# Mutating a 70-residue minibinder against ribosomal protein eS19

The target is small ribosomal subunit protein eS19 from Candidatus Methanomethylophilaceae archaeon.

Target sequence: MVTVYDVPAEKLILKVAEKLKGCDAIEAPAWAEFAKTGRHTEKAPAQEDWWYTRSAAILRKLYVKGPMGSSKLAAEYGGYADKGSMPNRAIKGSRNIARKCMMQLENAGYLVSIEKKGRGISPSGMSLLDNTAKEVYDEMKA

Starting binder: DRALREFARWIMRQLRRNLRYFRGYSEYQLARWIYYLARFYFPGGRYSDYYLRMYAEYLARRFIRRYLRQ

The predicted pose of the binder on its target:
């Protein structure tokens, strides 16, 4: 049986992101444009694609690492790994991004609140990821 | 086993907190979800995967029978 662990994370995340575009609960907020703005950025024509990719990555992270709160999740995505210096705007943006993505994923039914643990993946979220992993696996073997 | 009873109480609280949300899932979906959480609740292999799967199936059936009667 194919699971999330049997396929490359990048391919899985991209395919899940495409599926999340069909979900009304997931929509990039207006401030997300400013939170991702950096130096010498190529202008991503669809910042909504970025938002869906991040949402998919968060969903996978919660599948793999279990339930967590937005602050802990933001640390997974918002900071440099020496865990030291980083731009102050990047830290703040990462927390806002994580919180909003988790709220939207919960509203979509893919996350549930877990007592004293923050949010974890729901049964529907597990099915989304496992079904998508099988699709990725089949495409790699085709 | 006290640890398993604590886990069972904790799981039932999660399910009851979201009863309307969980009422639409099959026994299989609930059992997979409970087993998934059990793996994080009991790290380090204290219980075999087979045992945790069986216990998760038991808890899913118990939840359905107790709280989703129709």
């Amino acid at each position: 049986m194919v699971t999330v662990y049997d396929v490359p994370a990048e391919k899985l995340i991209l395919k899940v992101a495409e599926k999340l575009k069909g979900c009304d609960a997931i929509e990039a907020p207006a401030w997300a444009e400013f939170a991702k703005t950096g130096r010498h950025t190529e202008k991503a024509p669809a910042q909504e694609d970025w938002w869906y990719t991040r949402s998919a990555a968060i969903l996978r992270k919660l599948y793999v690492k279990g339930p967590m709160g937005s602050s802990k999740l933001a640390a997974e995505y918002g900071g440099y790994a020496d865990k030291g210096s980083m731009p102050n705007r990047a830290i703040k943006g990462s927390r806002n991004i994580a919180r909003k993505c988790m709220m939207q994923l919960e509203n979509a039914g893919y996350l549930v609140s877990i007592e004293k643990k923050g949010r974890g993946i729901s049964p529907s979220g597990m099915s989304l990821l496992d079904n998508t992993a099988k699709e990725v696996y089949d495409e790699m073997k085709a | 086993d006290r640890a398993l009873r604590e886990f069972a109480r904790w799981i039932m609280r999660q399910l009851r907190r979201n009863l309307r949300y969980f009422r639409g899932y099959s026994e299989y979906q609930l059992a997979r979800w409970i087993y998934y959480l059990a793996r994080f609740y009991f790290p380090g292999g204290r219980y075999s995967d087979y045992y945790l799967r069986m216990y998760a199936e038991y808890l899913a059936r118990r939840f359905i029978r107790r709280y989703l009667r129709q």

All structures and binding outcomes here are computational predictions, and none has been measured.

## 1. Q14Y/L37Y

Predicted binding of the target deteriorates after Q14Y/L37Y. On binder helix 1, Gln14 hydrogen-bonds to both the backbone and side chain of target Glu115. Tyr14 instead bonds to the backbone of target Ser113 and rests against Ile114, while binder Arg13 and Arg17 also let go of Glu115.

On helix 2, Tyr37 keeps leucine's contact with target Pro67, adding Ile114 and a hydrogen bond to the Ile121 backbone. The losses around Glu115 may outweigh these gains. The starting design remains the running best.

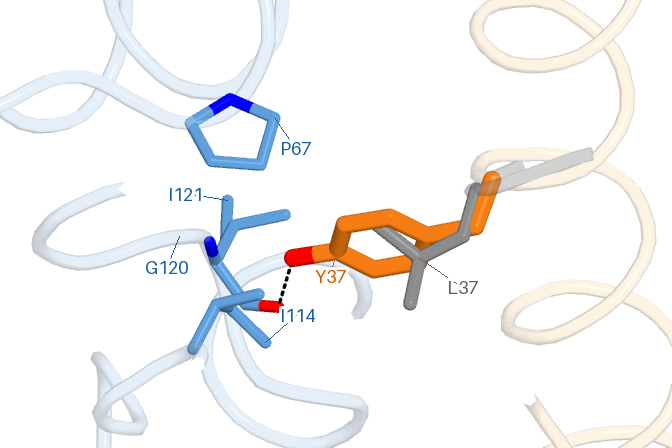
L37Y, with the old side chain in gray, the new one in orange, and target Pro67, Ile114, Gly120 and Ile121 in blue. Here and below, any dashes link polar atoms that lie close in one sampled model; some don't hold up in repeat predictions, and the text doesn't count them.

## 2. W10Y/Q14E/R17E

In the W10Y/Q14E/R17E mutant, modelled recognition of the target is far poorer than in the running best. Binder Gln14 and Arg17, both partners of target Glu115, become carboxylates close to its negative charge, so repulsion is a likely cause. The smaller Tyr10 only grazes target Ile114, where Trp10 packed, and binder Trp33 loses Ile114 too. None of the mutations is kept.

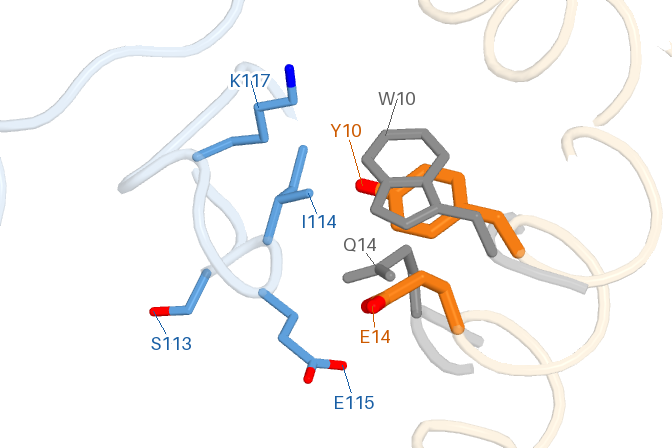
Q14E and W10Y beside target Ser113, Ile114, Glu115 and Lys117.

## 3. R13Y/Q29Y/F40E

Introducing R13Y/Q29Y/F40E brings a decline in predicted binding. Uncharged Tyr13 cannot replace the salt bridge from binder Arg13 to target Glu115. On helix 2, Phe40 lies against target Val64, Lys65 and Gly66, whereas Glu40 hardly reaches that stretch.

Tyr29 gains packing against target Ser127, and binder Arg32 and Tyr36 pick up contacts, apparently too little to offset the lost charge pair and ring. The running best is unchanged.

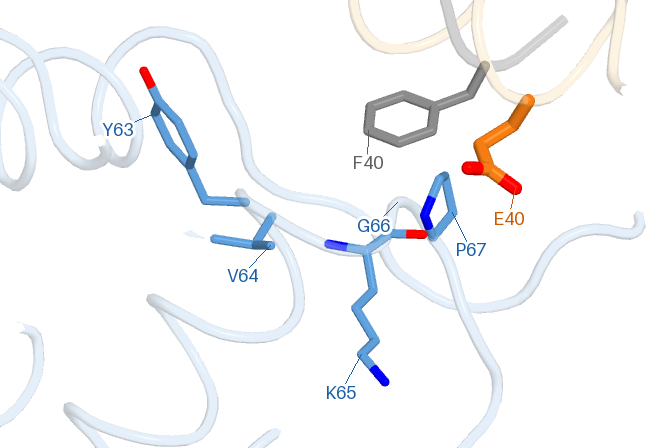
F40E alongside the target stretch from Tyr63 to Pro67.

## 4. W33V/L37F

For the W33V/L37F mutant, computed affinity declines sharply. Trp33, on binder helix 2, spreads across target Ile114, Ser122, Pro123 and Met126 and hydrogen-bonds to the Ile121 backbone. Binder Leu37 meets target Pro67.

The mutant cannot be placed reliably on the target, so its contacts are unknown. Valine has neither the indole's breadth nor its hydrogen-bond donor, which makes W33V the likelier cause, although the bulkier Phe37 may contribute. Both are dropped.

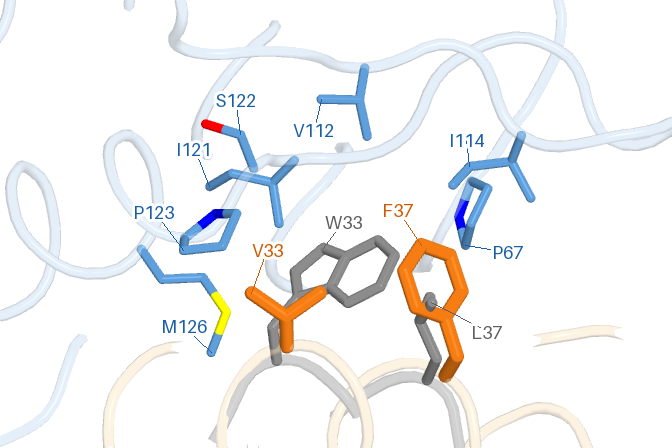
W33V and L37F superimposed on the earlier design's pose, near target Pro67, Ile114, Ile121, Pro123 and Met126.

## 5. R13T/Q14E

After R13T/Q14E, binding is predicted to deteriorate. The short Thr13 makes no lasting contact, so the salt bridge to target Glu115 is gone. Glu14 still bonds to that residue's backbone and packs against target Ile114, but brings a like charge close to Glu115. Removing a positive charge and adding a negative one probably both work against this acidic site. The mutant is set aside.

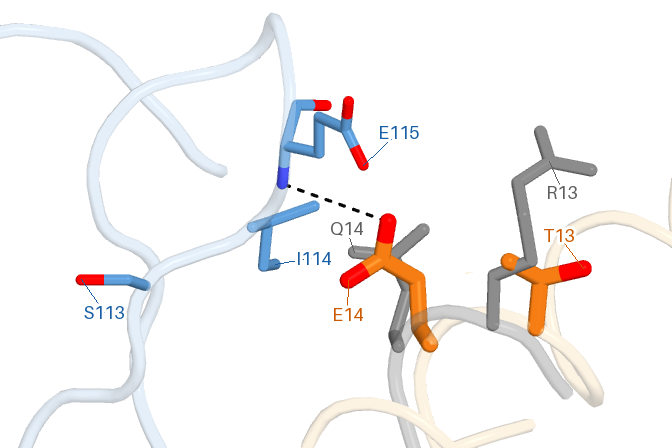
Q14E and R13T with target Ser113, Ile114 and Glu115.

## 6. A8G/W10F/Y51R

In the A8G/W10F/Y51R mutant, predicted recognition improves over the running best. Phe10 packs against target Ile114 as Trp10 did, suggesting that a smaller ring is enough for this hydrophobic contact. Binder positions 8, on helix 1, and 51, on helix 3, have no consistent contact with the target before or after. The contacts do not explain the gain, and no single mutation can be credited. All three enter the running best.

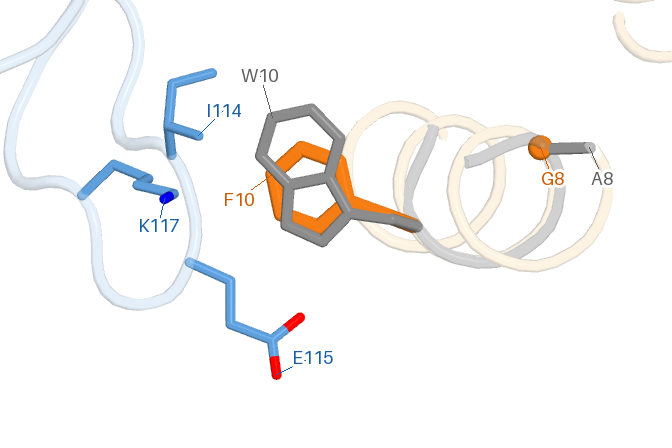
W10F and A8G, shown with target Ile114, Glu115 and Lys117.

## 7. Y25Q/Q29E

Introducing Y25Q/Q29E gives no appreciable shift in computed binding. Tyr25, in the loop after binder helix 1, packs against target Pro123 and Ser124 and hydrogen-bonds to the serine. Gln25 retains only Pro123, and binder Phe22 slips off target Val112. Glu29, like Gln29, just brushes target Ser127. The bond to Ser124 thus appears dispensable. Neither mutation is carried forward.

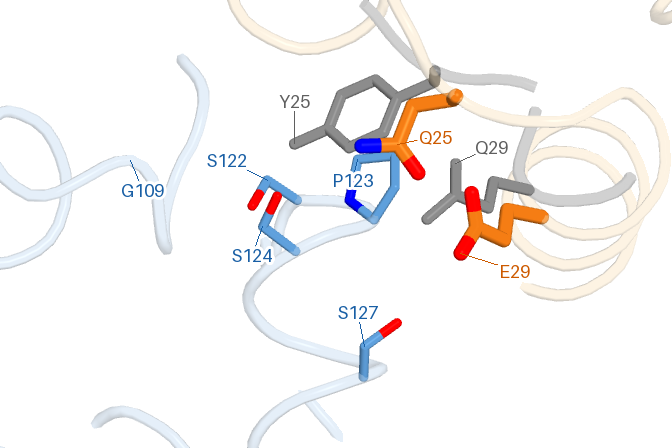
Y25Q and Q29E near target Pro123, Ser124 and Ser127.

## 8. F40L/Y55V/R69D

For the F40L/Y55V/R69D mutant, predicted affinity holds about steady. Leu40 only skims target Gly66 and Pro67, giving up phenylalanine's packing along Val64 to Gly66, and binder Leu37 loses Pro67. Binder positions 55, on helix 3, and 69, near the C-terminus, make no sustained target contact in either form. The ring at position 40 seems optional. The running best stays as it is.

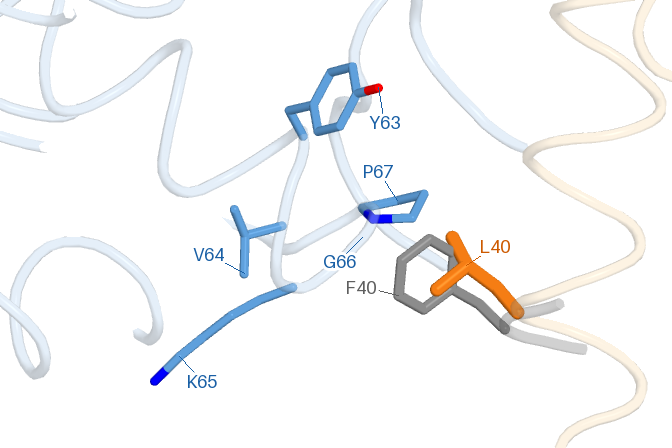
F40L next to target Val64, Lys65, Gly66 and Pro67.

## 9. F10Y/F40Y

Modelled binding deteriorates after F10Y/F40Y. Each ring gains a hydroxyl. Tyr10 keeps target Ile114 and adds packing and a backbone hydrogen bond at Glu115, while Tyr40 shifts from target Val64 toward Pro67. Elsewhere, binder Arg17 leaves Glu115, and binder Tyr36 loses a hydrogen bond to the backbone of target Tyr63.

Those losses, or the cost of taking hydroxyls out of water, may exceed the gains. Neither tyrosine is kept.

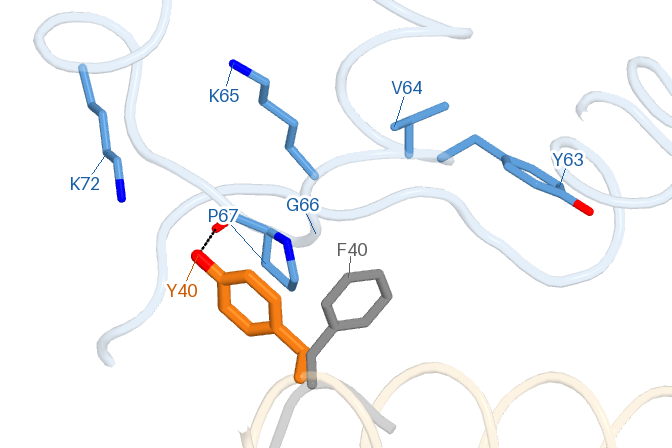
F40Y with target Tyr63 through Pro67, and Lys72.

## 10. R17M/Q29K

In the R17M/Q29K mutant, computed recognition is poorer than in the running best. Binder Arg17 lies against target Glu115, which Met17 scarcely reaches, although binder Arg13 now packs there. Lys29 is as loosely associated with target Pro123 and Ser127 as Gln29 was. The loss at position 17 is the most visible change, but the contacts do not settle which mutation is responsible. Both are discarded.

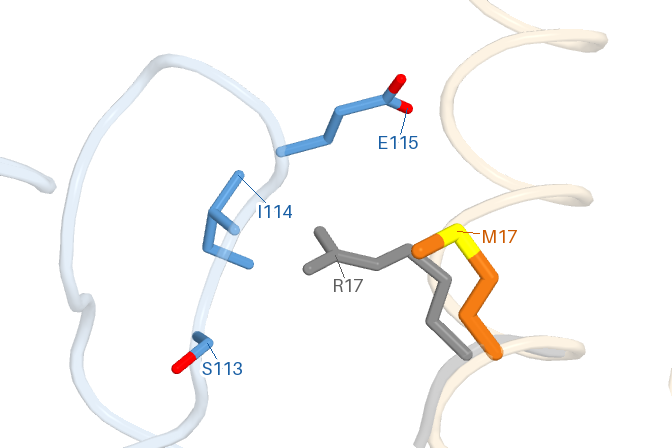
R17M beside target Ser113, Ile114 and Glu115.

## 11. Q14L/R17L/R32N

Introduce Q14L/R17L/R32N and the prediction is a decline in binding. Leu14 packs against target Ile114, but its hydrocarbon side chain cannot make glutamine's hydrogen bonds to Glu115. Leu17 has no stable contact. On helix 2, Asn32 gives up arginine's salt bridge to target Asp130 and most of its contact with Met126.

Two acidic target residues lose partners at once, which plausibly explains the result. The running best stands.

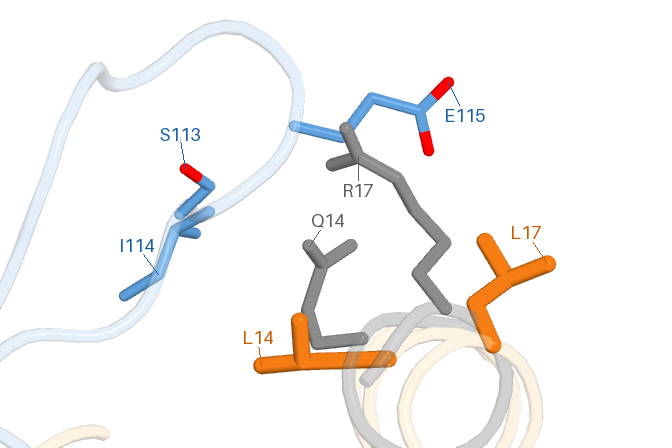
Q14L and R17L near target Ser113, Ile114 and Glu115.

## 12. R17Y/F22Y

For the R17Y/F22Y mutant, expected affinity holds roughly steady. Tyr17 loses arginine's contact with target Glu115, and Tyr22 only grazes target Val112, where Phe22 covered both Val112 and Pro123. Binder Gln14 trades its bond to the Glu115 side chain for one to the backbone of target Ser113, which may partly compensate. Arg17 therefore looks replaceable in some settings. The mutations are not retained.

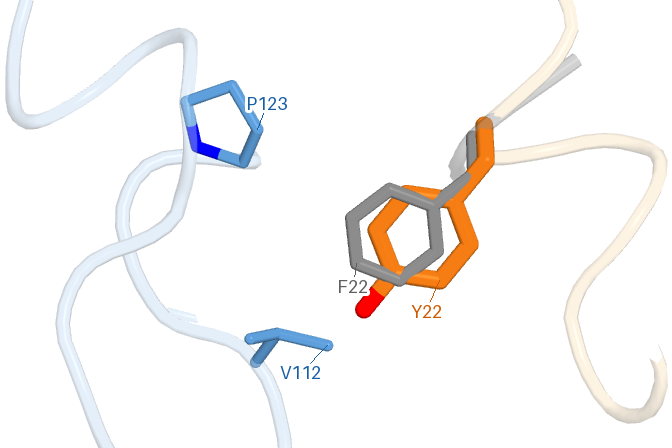
F22Y with target Val112 and Pro123.

## 13. F22M/Y25S

Predicted binding improves after F22M/Y25S. Flexible, hydrophobic Met22 preserves phenylalanine's packing against target Val112 and Pro123. In the binder loop, Ser25 abandons target Ser124 and makes only glancing contact with Pro123, while binder Gln29 gains a hydrogen bond to target Ser127.

Removing two rigid rings may let the start of helix 2 settle more favorably, though their effects cannot be separated. This mutant becomes the running best.

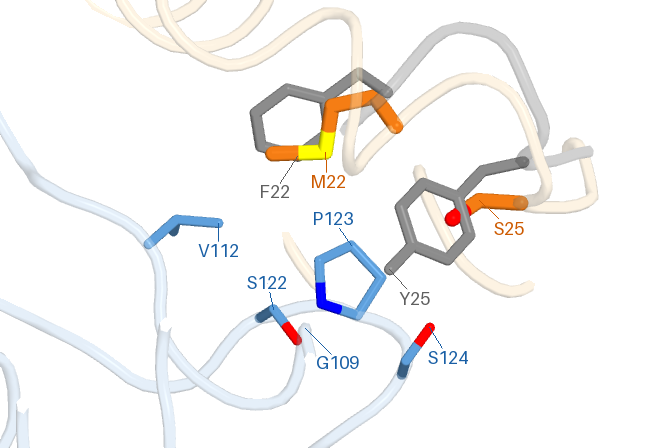
Y25S and F22M beside target Val112, Ser122, Pro123 and Ser124.

## 14. F10Y/Q29A/Y36W

In the F10Y/Q29A/Y36W mutant, modelled recognition is about equal to that of the running best. On helix 2, Trp36 keeps tyrosine's contacts with target Tyr63, Ile121 and Met126 and extends to Gly66, Pro67, Ile114 and Gly120, but loses the hydrogen bond to the Leu62 backbone.

Ala29 cannot bond to target Ser127, and Tyr10 moves from target Ile114 to Glu115, bonding to its backbone. The broader packing and the losses may cancel. The running best is kept.

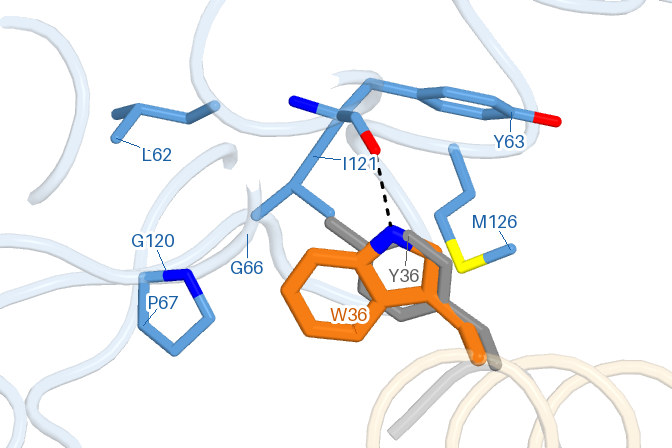
Y36W among target Leu62, Tyr63, Pro67, Ile121 and Met126.

## 15. R13D/R32H

Introducing R13D/R32H produces a steep decline in computed binding. Asp13 replaces a salt bridge to target Glu115 with a like charge. His32 still packs against target Met126 but, being shorter and mostly neutral, does not pair with Asp130. Binder Arg17 forms its own salt bridge to Glu115, apparently without making up for the two that are lost. Neither mutation goes forward.

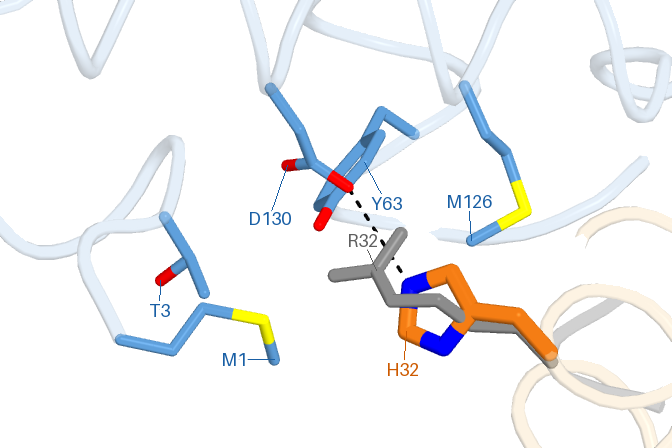
R32H near target Met1, Tyr63, Met126 and Asp130.

## 16. Y21V/F40L

For the Y21V/F40L mutant, predicted affinity improves. In the running best, Tyr21 on helix 1 packs against target Glu106, Gly109 and Val112 and bonds to the Glu106 backbone. The compact Val21 keeps just Gly109 and Val112. Leu40 again only skims target Gly66 and Pro67, and binder Leu37 loses Pro67.

Contacts are lost, so they do not explain the gain. F40L also appears in the neutral mutant 8, which hints at a role for Val21, but the differing backgrounds leave this uncertain. Both mutations are kept.

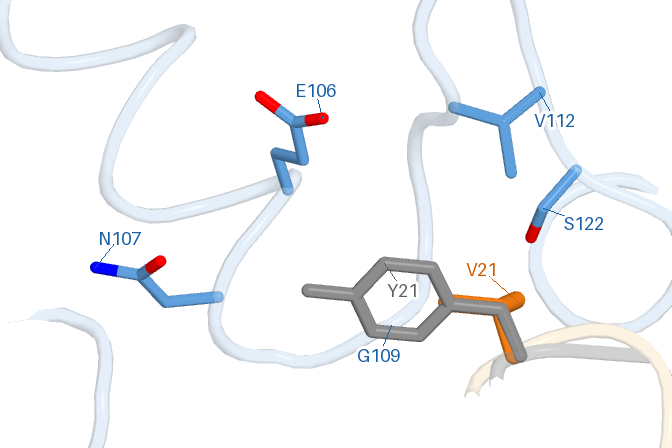
Y21V with target Glu106, Gly109 and Val112.

## The resulting design

Mutant 16 is the best overall and is predicted to bind far better than the starting design. It carries A8G/W10F/Y21V/F22M/Y25S/F40L/Y51R.

Final binder: DRALREFGRFIMRQLRRNLRVMRGSSEYQLARWIYYLARLYFPGGRYSDYRLRMYAEYLARRFIRRYLRQ

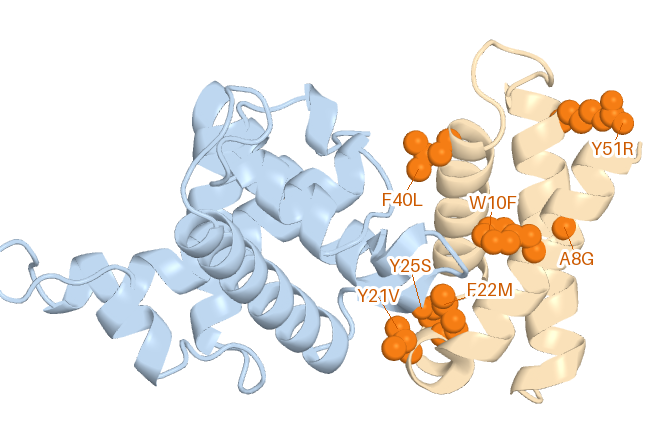
The final complex, with the target in pale blue, the binder in pale orange, and side chains that differ from the start as orange spheres.

## What this target wants from a binder

The predictions favor an aromatic center on binder helix 2. Trp33 covers target Ile114, Pro123 and Met126 and bonds to the Ile121 backbone. Binder Tyr36 adds packing and bonds to the backbones of target Leu62 and Tyr63, with tryptophan apparently tolerated in its place.

They also favor complementary partners for the target's acids: binder Arg13 and Gln14 for Glu115, and binder Arg32 for Asp130. In the final model, binder Asn18 and Gln29 add hydrogen bonds to the target's Ser113 backbone and Ser127, respectively.

Around these, moderately sized hydrophobic side chains appear sufficient: Phe10 against target Ile114, and Val21 and Met22 around target Val112. Binder positions 25 and 40 seem not to need rings, and extra contacts alone do not ensure better predicted binding.

The predictions argue against acidic residues at binder positions 13, 14 and 17, against replacing Arg13, Gln14 or Arg32, and against shrinking Trp33. Each of these preferences is inferred from mutations made in combination.